# Designing a minibinder for a Hamadaea acetyltransferase

The target is a GNAT family N-acetyltransferase from Hamadaea: MIEIRRTTLDDWQTWKALRLNALRLAPTAYGETYANAAGADDHYWHRWWLERGDDAVRSIGYLDGVPAGQIACAEVPEFTEPLILAMWVEEDMRGTGIAGALVTDTLDWARAKGFPRIRLGVTEGNETARKLYLRHGFTSLGEFEPLHSHPDLRIEWMARDL

The starting binder is: MLRFWLSLENEDGKIFKSLIKVRGPGDVTIETTPAGNYYGDDKEADEVRERTRELFDEHYENEDDLDDFLAALDENGLRLLSFRIRR

In silico complex, binder last:
Amino acid sequence: MIEIRRTTLDDWQTWKALRLNALRLAPTAYGETYANAAGADDHYWHRWWLERGDDAVRSIGYLDGVPAGQIACAEVPEFTEPLILAMWVEEDMRGTGIAGALVTDTLDWARAKGFPRIRLGVTEGNETARKLYLRHGFTSLGEFEPLHSHPDLRIEWMARDL
Amino acid sequence: MLRFWLSLENEDGKIFKSLIKVRGPGDVTIETTPAGNYYGDDKEADEVRERTRELFDEHYENEDDLDDFLAALDENGLRLLSFRIRR
Repeated sequence: MIEIRRTTLDDWQTWKALRLNALRLAPTAYGETYANAAGADDHYWHRWWLERGDDAVRSIGYLDGVPAGQIACAEVPEFTEPLILAMWVEEDMRGTGIAGALVTDTLDWARAKGFPRIRLGVTEGNETARKLYLRHGFTSLGEFEPLHSHPDLRIEWMARDL
Repeated sequence: MLRFWLSLENEDGKIFKSLIKVRGPGDVTIETTPAGNYYGDDKEADEVRERTRELFDEHYENEDDLDDFLAALDENGLRLLSFRIRR
């Protein structure tokens, strides 16, 4: 049984645990480093819910009541489209439909907010993630940038109309 | 709600992106990140955000003050490279 939950501040510790696993186990998938996140105080972890309100969403996917993955979406200073961030599914929870459910919930959120389009970045060569996003209607923008955490790798920007 | 996207260059030539959201009087949020970095905390970006907040609070009361606020950024070492607005 898959359940997607849009979080509140009360979920911050579960969110943190999943995020730290993602950054430790898949460091080339993210622009943030494990060292930055692991060294951060509680305010760093709380501020997303405290400061963004309704303008952002962080969701946790559960399989049979166990936290299995996460996704976030927010407006960011760099782009006028909201950006999907922090997508992660625990290795032993893959192939269960959690990833697709997280993406679908996030698309539903963005559509309900009235955003005309949504953006994400995928590390070049991550074909599993790229195929997931293609299945959910994302297409490449043909735009590439260095990954901040590993500048010798590139992010491919993808977007979908809502 | 009113949204401003700013690209700002500091006196060291580093570029920052800011998103200001104005929901109403006294209900304003500002997020600032280094250009090309969409994640995590950055001390220089926090300094730019705090400076931008100070100038916004000092110069902006409503939409008629937008040009004054933008000019204040430039006069205080935050050169405006680009600006976008959305309602």

Every structure and binding outcome here is a computational prediction, not a measurement.

## S18A, N37Y and D41F

With S18A, N37Y and D41F, would the binder hold the target more firmly?

Prediction: Yes, more firmly. In the binder's loop, N37 only grazes target H148, whereas Y37 packs against target G31, E32 and H148. F41 gives up aspartate's salt bridge to target R47 but keeps touching Y44, adds A40, and makes backbone hydrogen bonds to E32 and Y44. Strand position 18 stays marginal. The added aromatic packing plausibly helps, and all three mutations carry forward.

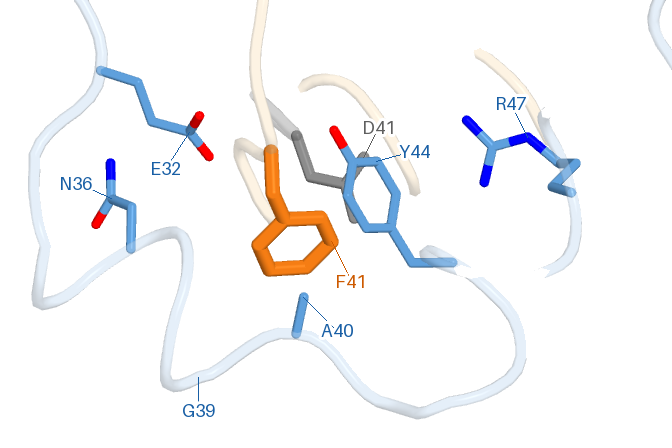
D41F near target E32, A40, Y44 and R47, with the old side chain gray, the new one orange and target residues blue. Here and below, any dashes link polar atoms that lie close in one sampled model; the text goes by what most predictions agree on, which may be fewer bonds.

## R3H, K17N, R49Y and R84Y

Is the variant with R3H, K17N, R49Y and R84Y better than, worse than or the same as the best design so far?

Prediction: Much worse. On the first strand, H3 loses arginine's salt bridge to target E75. N17 trades packing on target E78 for a hydrogen bond, and Y84 makes no lasting contact. Helix residue Y49 removes a like-charge pairing with target R47 and hydrogen-bonds to E51, but this apparently cannot offset the losses.

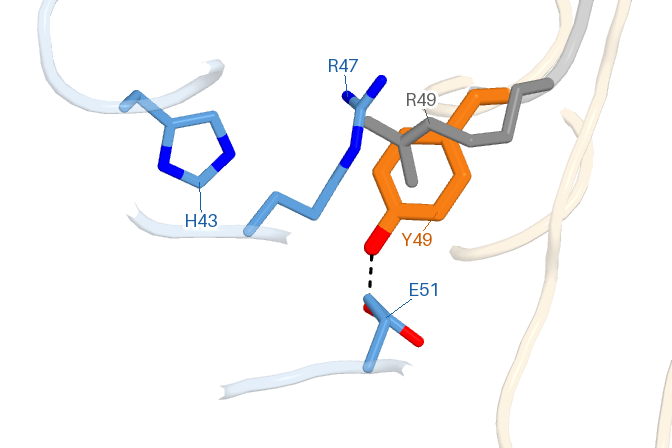
R49Y beside target H43, R47 and E51.

## K21E, R23Q and R86V

Would K21E, R23Q and R86V improve the binder?

Prediction: Probably not; it looks far worse. On the binder's second strand, K21 and R23 both pair with target D55, and K21 also with E75, while R86 only brushes target T80. The variant cannot be placed reliably, so its contacts are unknown. Removing positive charge and adding an acid beside an acidic patch is a plausible cause.

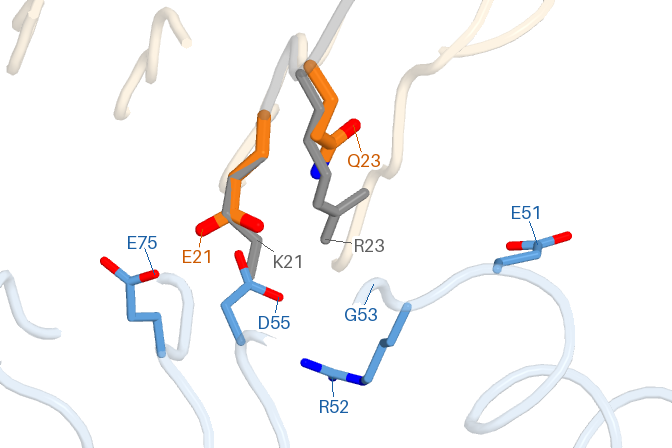
R23Q and K21E near target D55 and E75, with the variant laid onto the earlier design's pose.

## R23Q, G36D and Y39R

Which word fits binding after R23Q, G36D and Y39R: stronger or weaker?

Prediction: Weaker. Binder loop residue Y39 packs against target R19, W48 and L85 and hydrogen-bonds to R58. Arginine keeps L85 but turns toward V76, L83 and a salt bridge with E78. D36 swaps a backbone hydrogen bond to target E78 for a bond to H148, and Q23 loses the salt bridge to target D55. The new contacts seem a poor exchange.

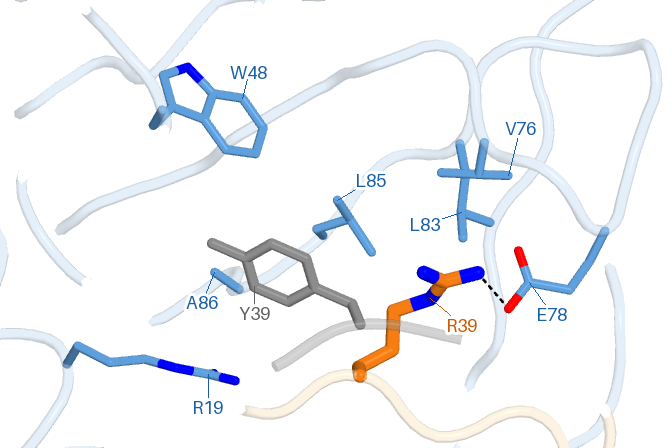
Y39R among target R19, W48, E78 and L85.

## R23H, E31D, A35L and F41R

If R23H, E31D, A35L and F41R were the only differences from the best design so far, would binding stay the same?

Prediction: No, it would decrease. On the third strand, E31 pairs with target R47 and R52; the shorter aspartate keeps only the R52 bridge. H23 loses its pairing with target D55, and L35 finds no partner. R41 still touches target Y44 but leaves A40 and bonds to N36 instead of E32 and Y44.

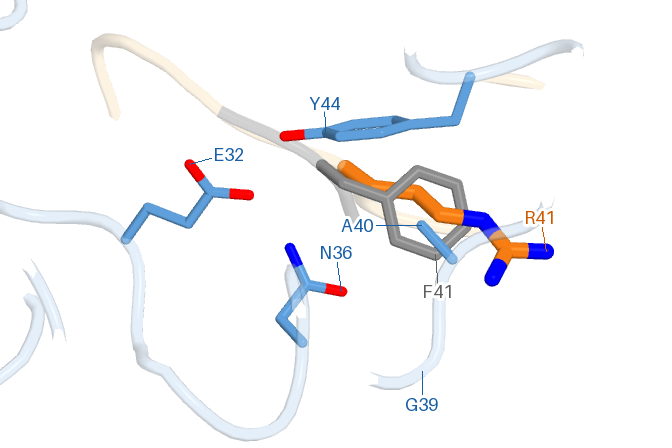
F41R beside target E32, N36, A40 and Y44.

## R23K, Y39H, F41M and D42Y

Would R23K, Y39H, F41M and D42Y give a firmer grip?

Prediction: No, a much looser one. K23 preserves the salt bridge to target D55, but the binder shifts. H39 abandons tyrosine's site around target W48 for H148, and neither M41 nor Y42 holds a steady contact. Losing both the Y39 and F41 rings probably unseats the loop.

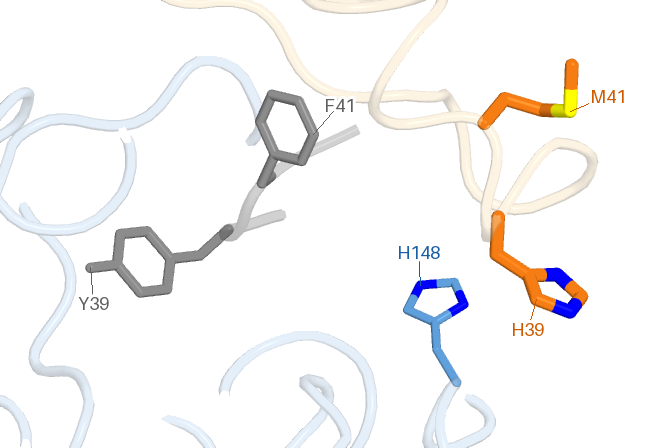
Y39H and F41M with target H148, the old binder laid onto the new pose.

## A18G, L19S and G40L

Do A18G, L19S and G40L leave binding better, worse or the same?

Prediction: Worse. Strand residue L19 covers target E75, V76 and P77, while the small, polar serine touches only P77. G18 stays marginal, though glycine may loosen the strand. L40 gains packing on target E32, but binder Y37 loses its own contact there as the pose moves.

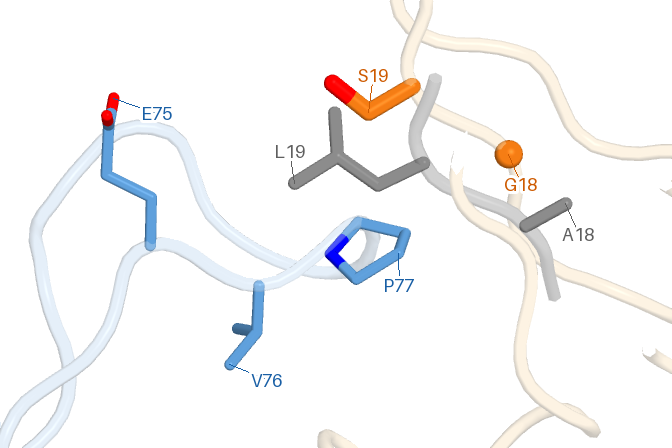
L19S and A18G near target E75, V76 and P77.

## A18W, G40F, F41H and R84E

Would A18W, G40F, F41H and R84E make a better binder?

Prediction: Probably not; it looks much worse. F40 packs on target E32 and Y44, which binder F41 previously contacted, and H41 merely grazes target N36. W18 and E84 add little. The binder shifts and Y37 again leaves target E32, suggesting that bulk at position 40 disrupts the loop's fit.

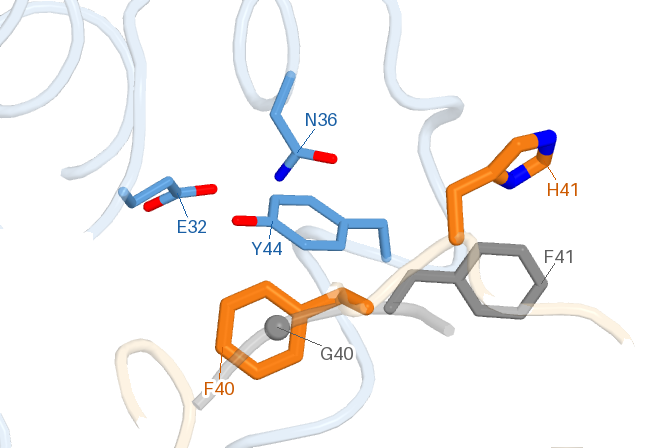
F41H and G40F near target E32, N36 and Y44, the old binder laid onto the new pose.

## L19V, Y38R, Y39E and F41D

Is binding stronger or weaker with L19V, Y38R, Y39E and F41D?

Prediction: Far weaker. In the loop, R38 forms salt bridges to target E78 and E145 while retaining tyrosine's packing on F79 and W157. E39 pairs with target R19 but loses W48 and sits near the like-charged E32. D41 keeps only target Y44, and V19 only target P77. The salt bridges apparently cannot replace so much packing.

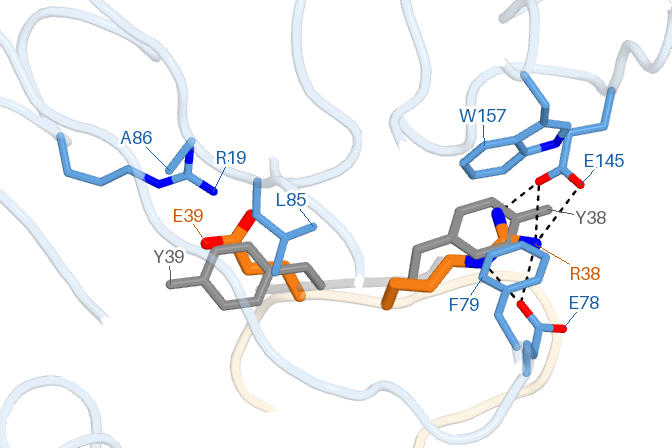
Y38R and Y39E among target R19, E78, F79, L85, E145 and W157.

## M1R, R23E, Y37P and F41H

Would binding hold steady after M1R, R23E, Y37P and F41H?

Prediction: No, it would fall sharply. At the binder's N-terminus, R1 gains a salt bridge to target D55, but E23 puts a negative charge beside that same acid. P37 leaves tyrosine's site for target E145, I155 and W157. H41 preserves phenylalanine's contacts, so repulsion and the rearranged loop are likelier causes.

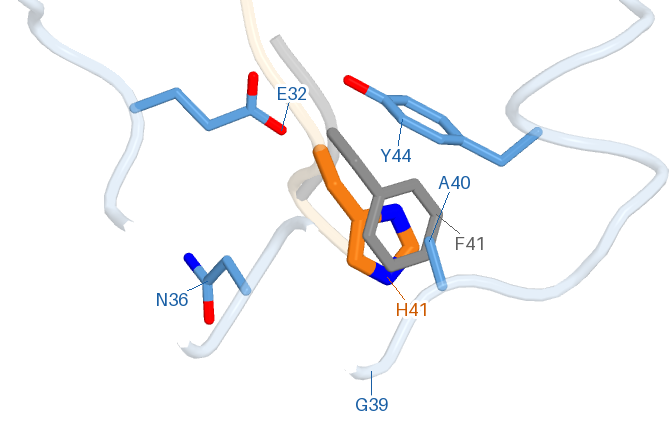
F41H beside target E32, N36, A40 and Y44.

## R3S, L19A and F41H

Would the binder hold on more tightly with R3S, L19A and F41H?

Prediction: No, less tightly. S3 loses the salt bridge to target E75, and A19 retains only P77 of leucine's three partners. H41 again keeps phenylalanine's contacts and adds target N36. The shortened strand side chains are the likelier explanation, although histidine is never tested alone.

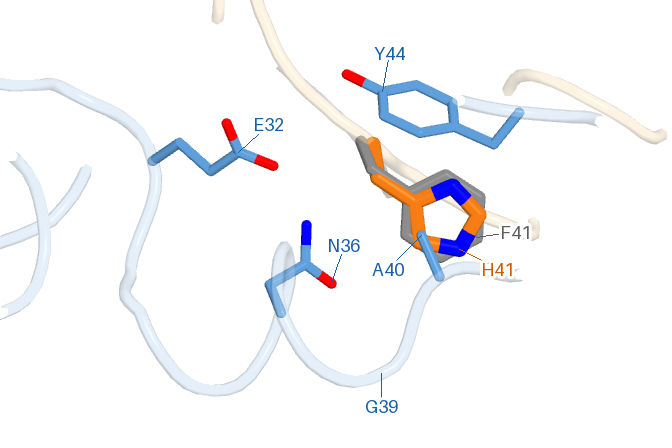
F41H with target E32, N36, A40 and Y44.

## L19A, K21E, R23I and Y38L

Compared with the best design so far, is the L19A, K21E, R23I and Y38L variant better, worse or the same?

Prediction: Far worse. E21 and I23 lose their predecessors' salt bridges, and E21 faces target D55 with a like charge. A19 again keeps only target P77. L38 still packs on target E78, F79 and W157 but loses I155 and the hydrogen bond to E145. The second strand probably accounts for much of the decline.

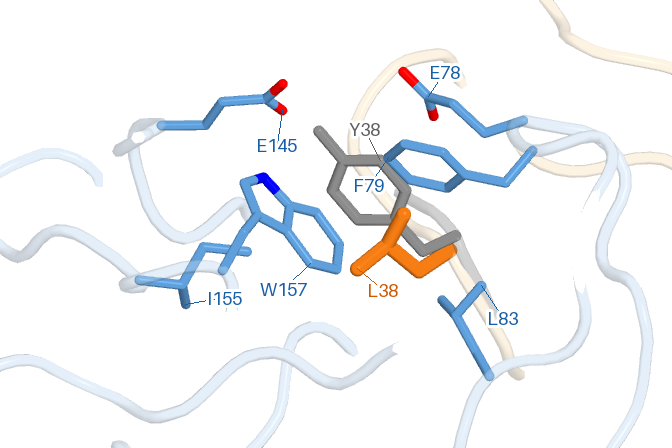
Y38L among target E78, F79, E145, I155 and W157.

## E31G, G36N, Y39N and R86Y

Would E31G, G36N, Y39N and R86Y help the binder?

Prediction: Probably not; it looks much worse. G31 has no side chain to pair with target R47 and R52, and N39 keeps only target L85 from tyrosine's site. N36 preserves the backbone bond to target E78, and Y86 loses just a glancing contact, pointing toward positions 31 and 39.

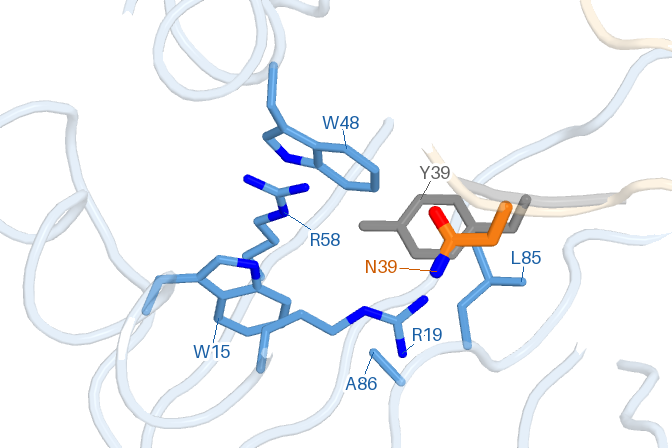
Y39N among target R19, W48, R58 and L85.

## A35K, G36D and R49Y

Stronger or weaker: what do A35K, G36D and R49Y do to binding?

Prediction: Much weaker. D36 exchanges glycine's backbone bond to target E78 for a salt bridge with R47, while binder E31 loses its own bridge to that arginine. The pose moves, and neither K35 nor Y49 makes a steady contact. Aspartate may pull the loop out of position.

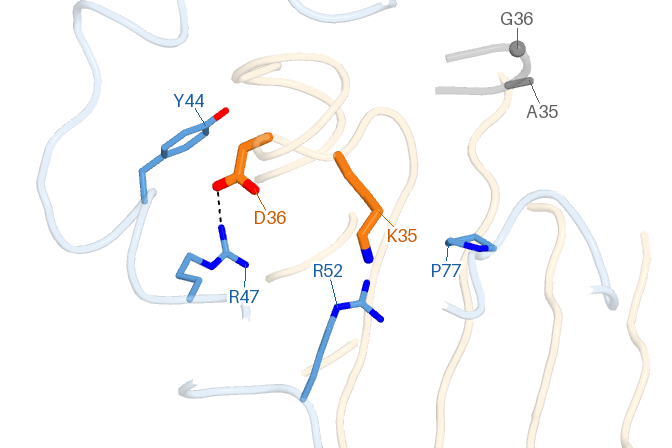
G36D and A35K near target Y44, R47, R52 and P77, the old binder laid onto the new pose.

## K21M, Y38P, D46E and R84E

If only K21M, Y38P, D46E and R84E were changed, would binding remain the same?

Prediction: No, it would increase. M21 gives up salt bridges to target D55 and E75 and packs against R52. P38 loses tyrosine's contacts with target E145, I155 and W157, but keeps E78 and F79 and adds L83. Helix residue E46 still pairs with target R47, and E84 remains peripheral.

Elsewhere, binder W5 gains packing on target F79 and a hydrogen bond to the V76 backbone, and binder R23 bonds to the target's E51 backbone. Proline may stiffen the loop favorably, but no mutation can be credited alone. All four are kept.

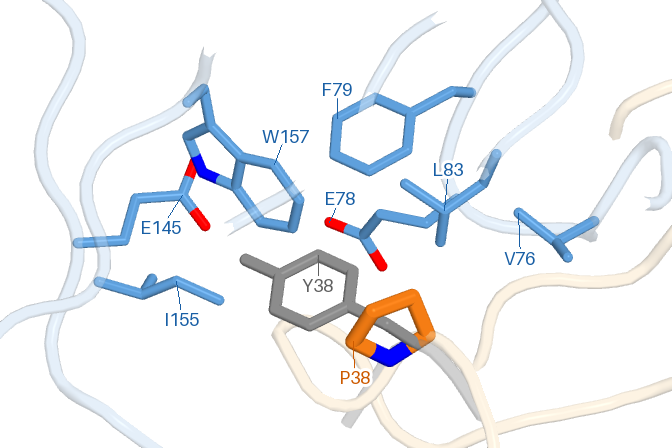
Y38P among target E78, F79, L83, E145 and W157.

## The resulting design

The best design overall combines S18A, K21M, N37Y, Y38P, D41F, D46E and R84E, and is predicted to bind better than the start, with a confidently modelled interface.

Its sequence is: MLRFWLSLENEDGKIFKALIMVRGPGDVTIETTPAGYPYGFDKEAEEVRERTRELFDEHYENEDDLDDFLAALDENGLRLLSFEIRR

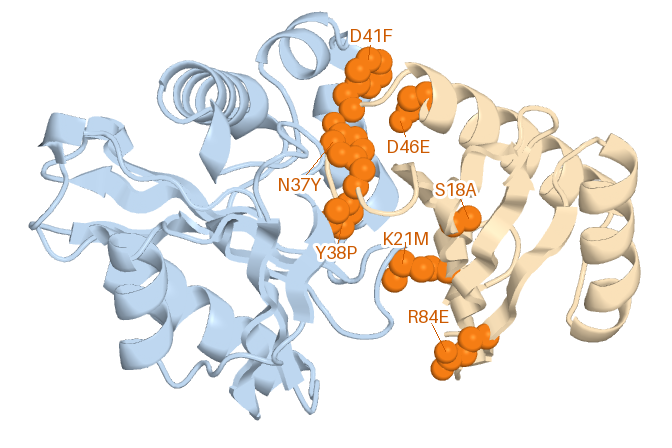
The whole complex, with the target pale blue, the binder pale orange and side chains that differ from the start as orange spheres.

## What this target wants

The predictions favor nonpolar packing along target residues E75 to T80, supplied by binder W5 and a full-sized leucine at 19. In the binder's loop, they favor aromatics: Y37 against target E32 and H148, Y39 against target R19, W48 and L85, and F41 against target A40 and Y44. Position 38 accommodates proline.

They also favor complementary charges: binder R3 for target E75, R23 for target D55, E31 for target R47 and R52, and an acid at 46 for target R47. Position 21 can be neutral, as methionine shows.

Variants fare worse in the predictions when they put acids at binder positions 21 or 23, shorten 3, 19 or 31, replace Y39, or give up glycine at 36 or 40. Because mutations always come in groups, these are patterns rather than isolated effects.